The binder covers a stretch of β-sheet and the adjoining helical surface on an archaeal DUF4258 domain-containing protein. Isoleucines lie exposed on the strands, bordered by arginines, lysines and some acidic side chains. The binder itself has 64 residues and meets this surface mainly through two helices.

Target sequence: MEQFEEIRKIALELFERRKFTISKHANERMVERRISHSDIKLVLLYGSLYRQETDEYGDIRYTMRGWNQESRNIRIAFIVKNLLIIITVIREEEI

Starting binder sequence: QTMAERFAQLVDHFYPAILDDVKEEAGGSLTDDEVKAEALRLTEKHRGIIYRIFMEYEYLAALQ

All the structures and binding outcomes here are computed, and none has been measured. Each design is made from the best one so far, the reference, and compared with it.

The first design is L42->F + Y57->L, in the binder's second helix. L42 grazes target H25 and R29, while Y57 lies against target K81, L83 and I85 and makes a backbone hydrogen bond to N82. The pair is predicted to bind far more weakly than the start. No reliable pose emerges, and the two effects cannot be separated.

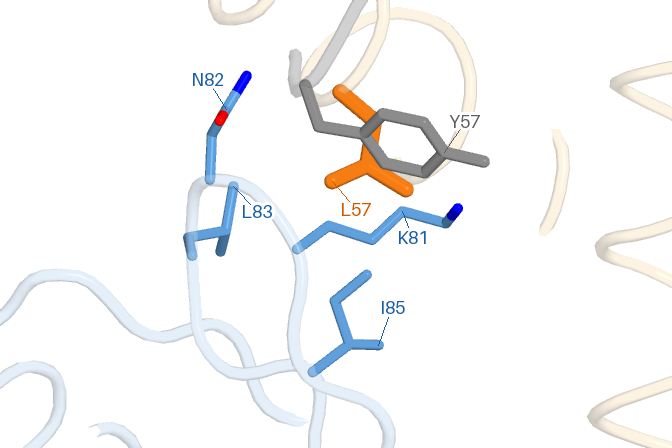
Binder Y57->L beside target K81, N82, L83 and I85, with the old side chain gray, the new one orange and target residues blue. Here and below, any dashes link polar atoms that lie close in one sampled model; only those that persist from model to model count as bonds in the text.

F14->M + A61->L alters both helices. Binder F14 rests on target S23, I85 and I87, and A61 just reaches target N82. This design underperforms badly in silico and cannot be placed with confidence. Losing a rigid ring over the isoleucines may be costly, though A61->L could also contribute.

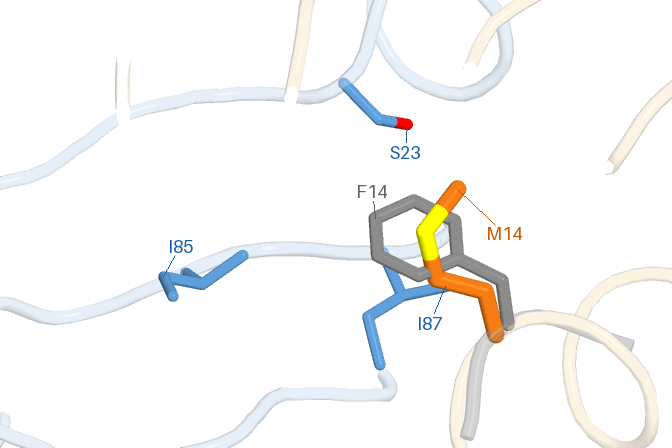
Binder F14->M with target S23, I85 and I87.

E24->D shortens a first-helix acid that pairs with target R75 and lies against I90. The result is inferior by the score, with an uncertain pose. Aspartate keeps the charge but may lack the reach.

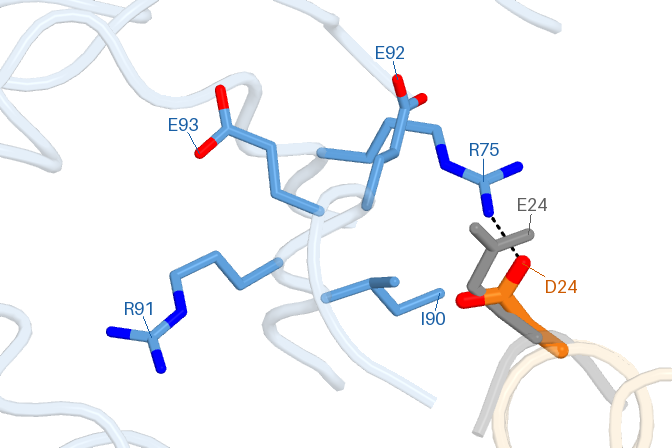
Binder E24->D near target R75 and I90 through E93.

At the binder's N-terminus, Q1->H replaces a glutamine touching Y57 in a target loop. The variant is expected to be a much weaker binder. It has no dependable pose, and that modest contact does not explain so large a drop.

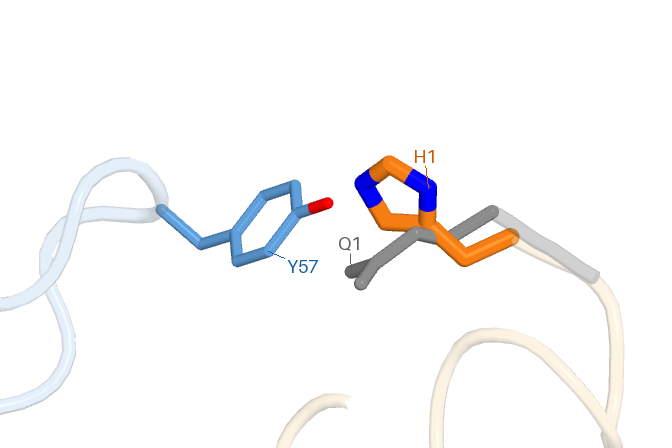
Binder Q1->H next to target Y57.

A61->E puts an acid late in the second helix, where alanine skims target N82. Predicted binding is essentially unchanged, so the start remains the reference. The glutamate makes equally little contact.

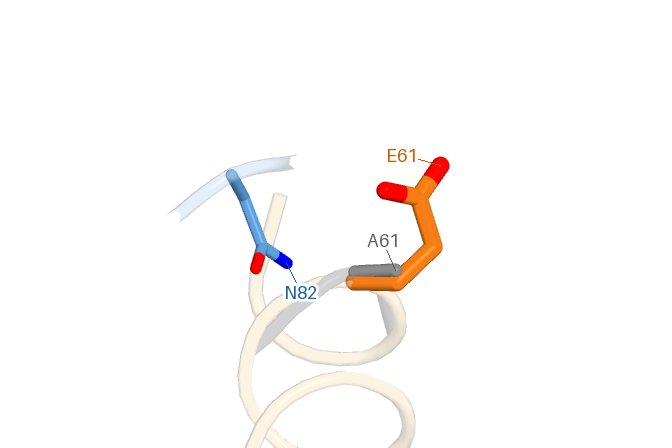
Binder A61->E and target N82.

Y57->I exchanges the binder tyrosine lying across target K81, N82, L83 and I85 for a smaller, branched hydrophobe. It is predicted to bind far more tightly and becomes the reference. Isoleucine keeps the packing with K81 and I85, and binder L60 now meets target L83, although binder H13 loses contact with target D59 and binder D21 its hydrogen bond to target T88. The helix may settle better against the target loop. Since leucine here fares poorly alongside L42->F, either the exact shape matters or that companion does the harm.

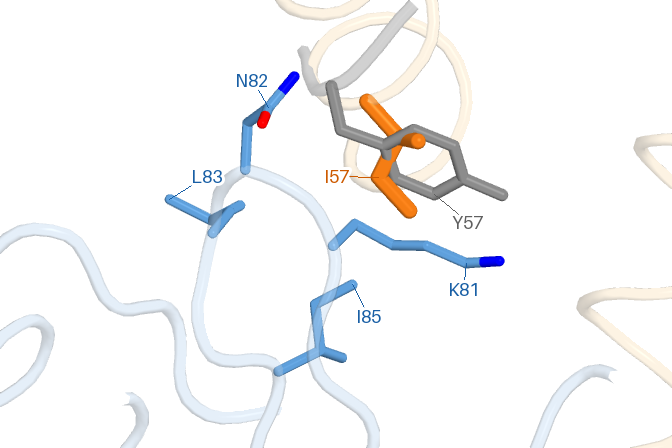
Binder Y57->I among target K81, N82, L83 and I85.

Next comes E25->D + E56->L. Binder E25 forms a salt bridge with target R33, and E56 leans on target L83. Together they outperform the reference in silico, and both are carried forward. D25 pairs with target R29 as well as R33, despite the nearby negative charge of target E93, while L56 retains the L83 contact. Better charge pairing or a more hydrophobic partner for L83 could each account for the gain.

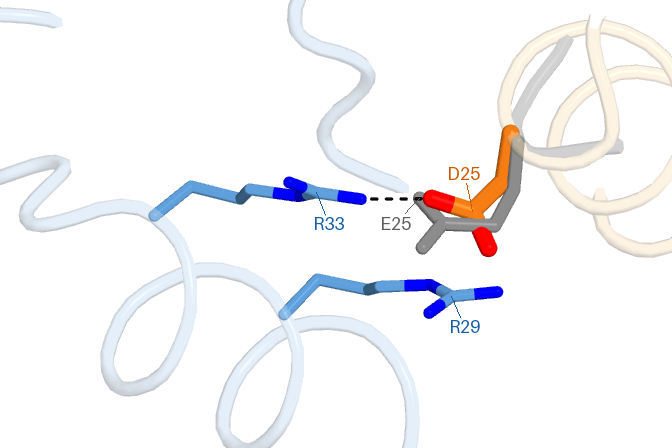
Binder E25->D with target R29 and R33.

I49->D places an acid in the second helix where isoleucine touches target K24. This design is far superior by the score and takes over as reference. Aspartate still contacts K24 and adds a hydrogen bond to its backbone. Binder R52 and L56 also engage target T21, while some packing on target H25 and R29 is lost. K24 sits at the start of a target helix, where free backbone NH groups welcome a carboxylate, so D49 plausibly caps that helix.

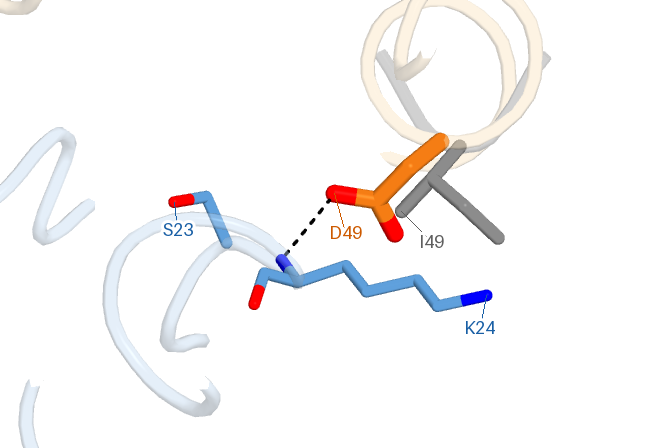
Binder I49->D beside target S23 and K24.

A17->T enlarges a first-helix alanine that sits on target I87. Binding is predicted to be weaker, even though threonine also reaches target R61 and A77. The extra contacts may reflect crowding, and a β-branched residue is less comfortable in a helix than alanine.

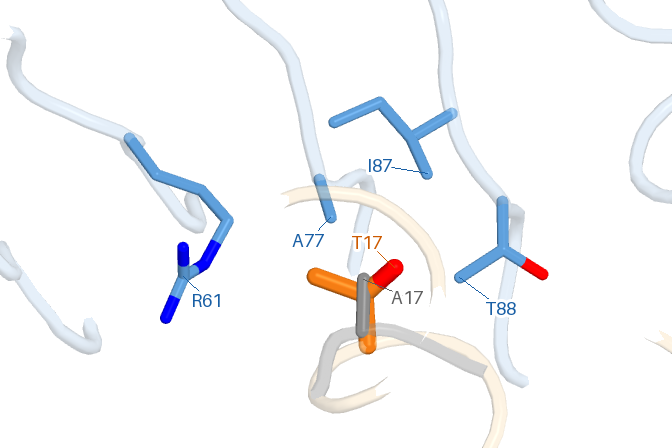
Binder A17->T facing target R61, A77, I87 and T88.

In P16->L + K23->E, the binder's proline touches target R61 and its lysine has no consistent partner. The design performs about as well as the reference in silico and is not retained. L16 still meets R61 and E23 stays free. Packing gained on target I79 and N82 may offset salt bridges lost to target R75 and R29.

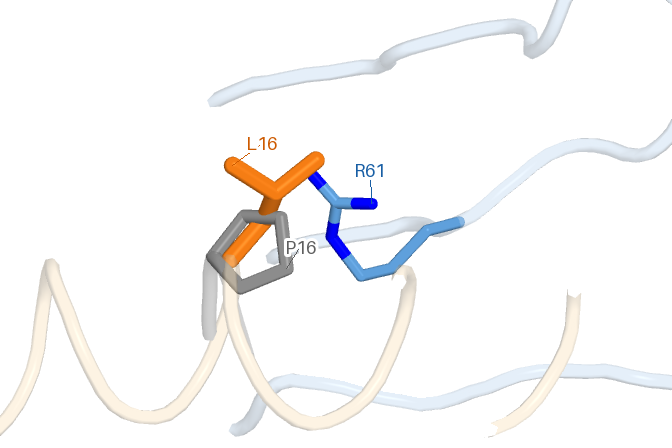
Binder P16->L against target R61.

D25->F puts an aromatic ring in place of the acid bridging target R29 and R33. Predicted binding falls steeply, and no trustworthy pose remains. The likely cost is the loss of negative charge beside these arginines, perhaps compounded by bulk.

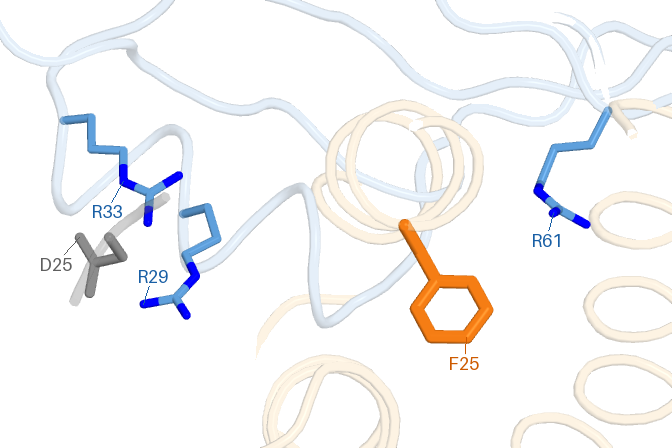
Binder D25->F laid onto the reference pose, with target R29, R33 and R61.

Q64->L changes the binder's last residue, which only brushes target N82. By the score it is roughly a tie, and the reference stands. Leucine is just as peripheral, presumably finding little to bury itself against.

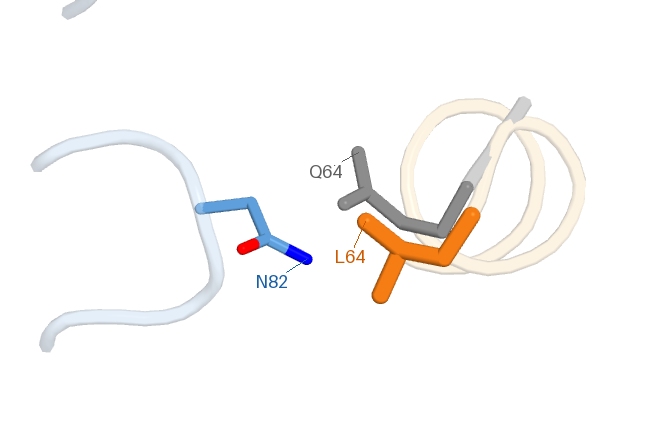
Binder Q64->L near target N82.

A17->V + D21->E enlarges residues a helical turn apart. Binder A17 contacts target I87, while D21 hydrogen-bonds to target H25 and T88, touches I90 and pairs with R29 and R33. The combination underperforms in silico. E21 keeps the hydrogen bonds but loses the R33 salt bridge, and V17 spreads onto target R61, A77 and T88. Either could be responsible, though crowding at position 17 would agree with the threonine result.

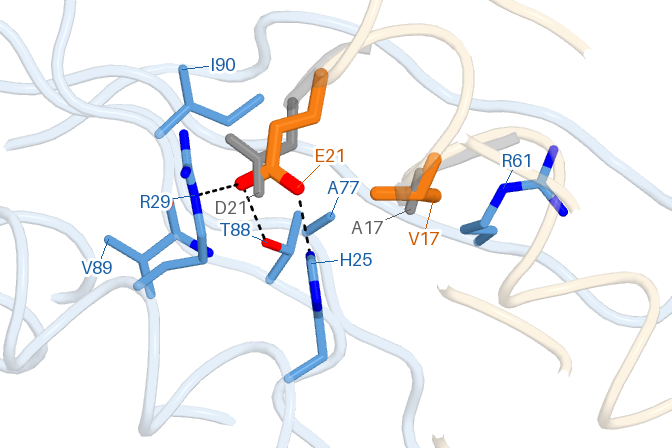
Binder A17->V + D21->E amid target H25, R29, R61, A77, T88 and I90.

D20->E lengthens the first-helix acid that pairs with target R51 and R75 and rests on I90. No appreciable change in binding is predicted, and D20 stays. Glutamate keeps the same partners, suggesting that these flexible arginines accommodate either length.

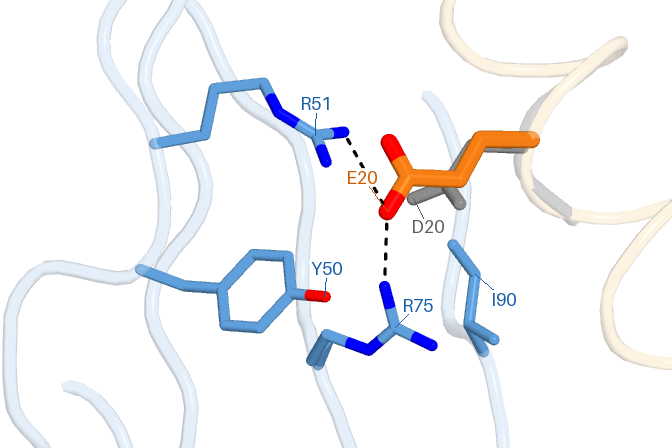
Binder D20->E with target Y50, R51, R75 and I90.

H13->S + F14->P replaces neighbors in the first helix. H13 hydrogen-bonds to target D55 and R61, and F14 covers target S23 and I87. This is expected to be a far weaker binder. Neither new residue holds a steady contact, the binder shifts, and its Q9 loses the contacts with target D55 and Y57. Serine is probably too short, and proline may distort the helix as well as removing the ring.

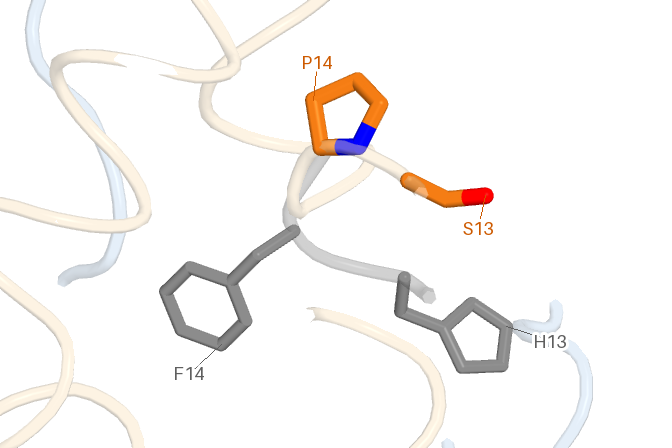
Binder H13->S + F14->P, with the old binder laid onto the new pose.

Q9->N trims a first-helix amide that hydrogen-bonds to target D55 and D59 and touches Y57. It comes out about level in silico, leaving the reference in place. Asparagine preserves those hydrogen bonds, so the amide seems to work at either length.

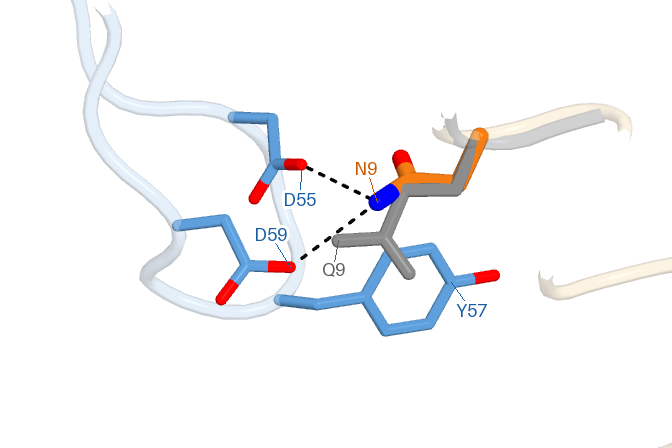
Binder Q9->N beside target D55, Y57 and D59.

Q1->W + D20->Q changes both the terminal residue on target Y57 and the acid paired with target R51 and R75. The design is inferior by the score. Tryptophan keeps the Y57 contact, while Q20 touches target R51 and I90 and hydrogen-bonds to T63 but forms no salt bridge. Lost charge is a plausible cause, although the earlier histidine shows that binder position 1 can matter too.

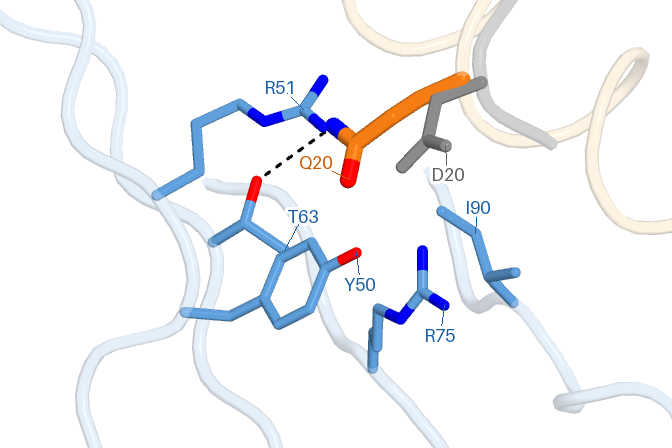
Binder D20->Q with target Y50, R51, T63, R75 and I90.

D49->M swaps the aspartate bonded to the backbone of target K24 for a flexible hydrophobe. It is predicted to bind more weakly. Methionine lies against target S23 and K24 without that bond, binder R52 and L56 let go of target T21, and binder H46 loses its hydrogen bond to target E28. With isoleucine also inferior here, the polar backbone contact looks more valuable than packing alone.

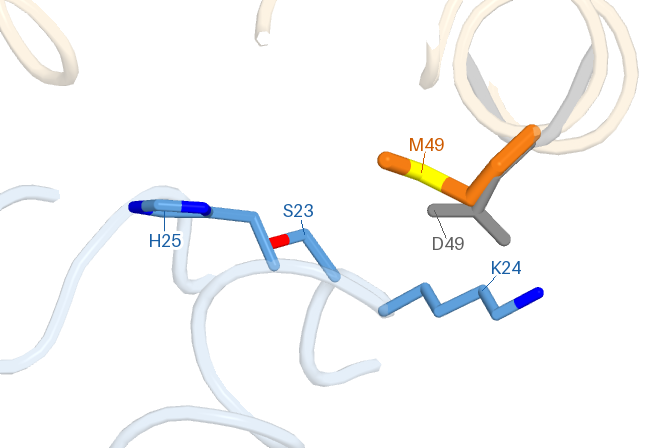
Binder D49->M by target S23, K24 and H25.

A17->V + D25->P alters the alanine over target I87 and the acid facing target R29 and R33. The design underperforms by a wide margin in silico and yields no convincing pose. Proline removes the charge and may disturb the helix, while valine may crowd the sheet, but their shares are unresolved.

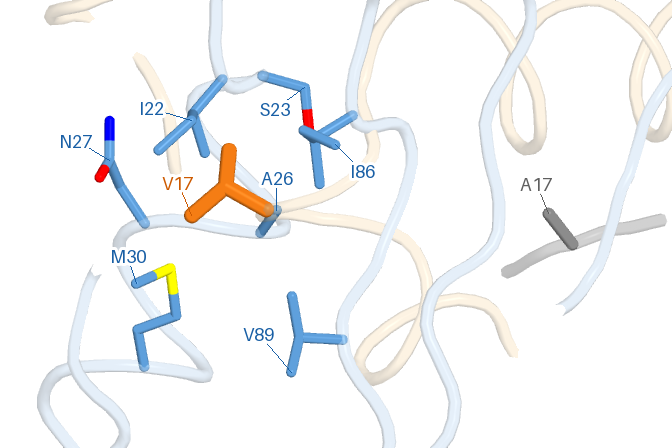
Binder A17->V laid onto the reference pose, with target residues including I22, S23, A26 and V89.

The best design overall carries E25->D + I49->D + E56->L + Y57->I. It has a confidently modelled interface and is predicted to bind far more tightly than the start.

Final binder sequence: QTMAERFAQLVDHFYPAILDDVKEDAGGSLTDDEVKAEALRLTEKHRGDIYRIFMLIEYLAALQ

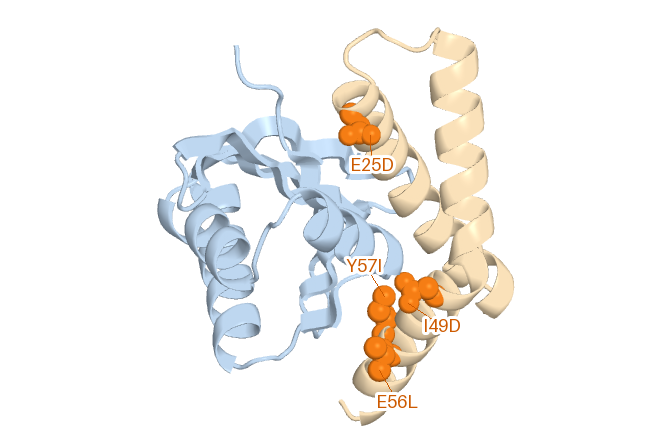
The whole final complex, with the target pale blue, the binder pale orange and side chains that differ from the start as orange spheres.

Against this target, the predictions favor a first helix that presents acids to the arginines: binder D20 and E24 toward the target's R51 and R75 patch, and binder D21 and D25 toward its R29 and R33. Position 20 accepts either acid, whereas 24 prefers glutamate. On the same helix, the favored arrangement has an aromatic F14 and a small A17 over target I87, with H13 and an amide at position 9 hydrogen-bonding around target D55.

On the second helix, the predictions favor aspartate at 49 for the backbone of target K24 and isoleucine at 57 against target K81 and I85, flanked by the binder's hydrophobic I53, L56 and L60. The binder's C-terminal end tolerates glutamate at 61 or leucine at 64 without benefit. The predictions argue against enlarging position 17 or putting histidine at 1, and, partly on the evidence of paired substitutions, against removing the interface acids or introducing proline at 14 or 25.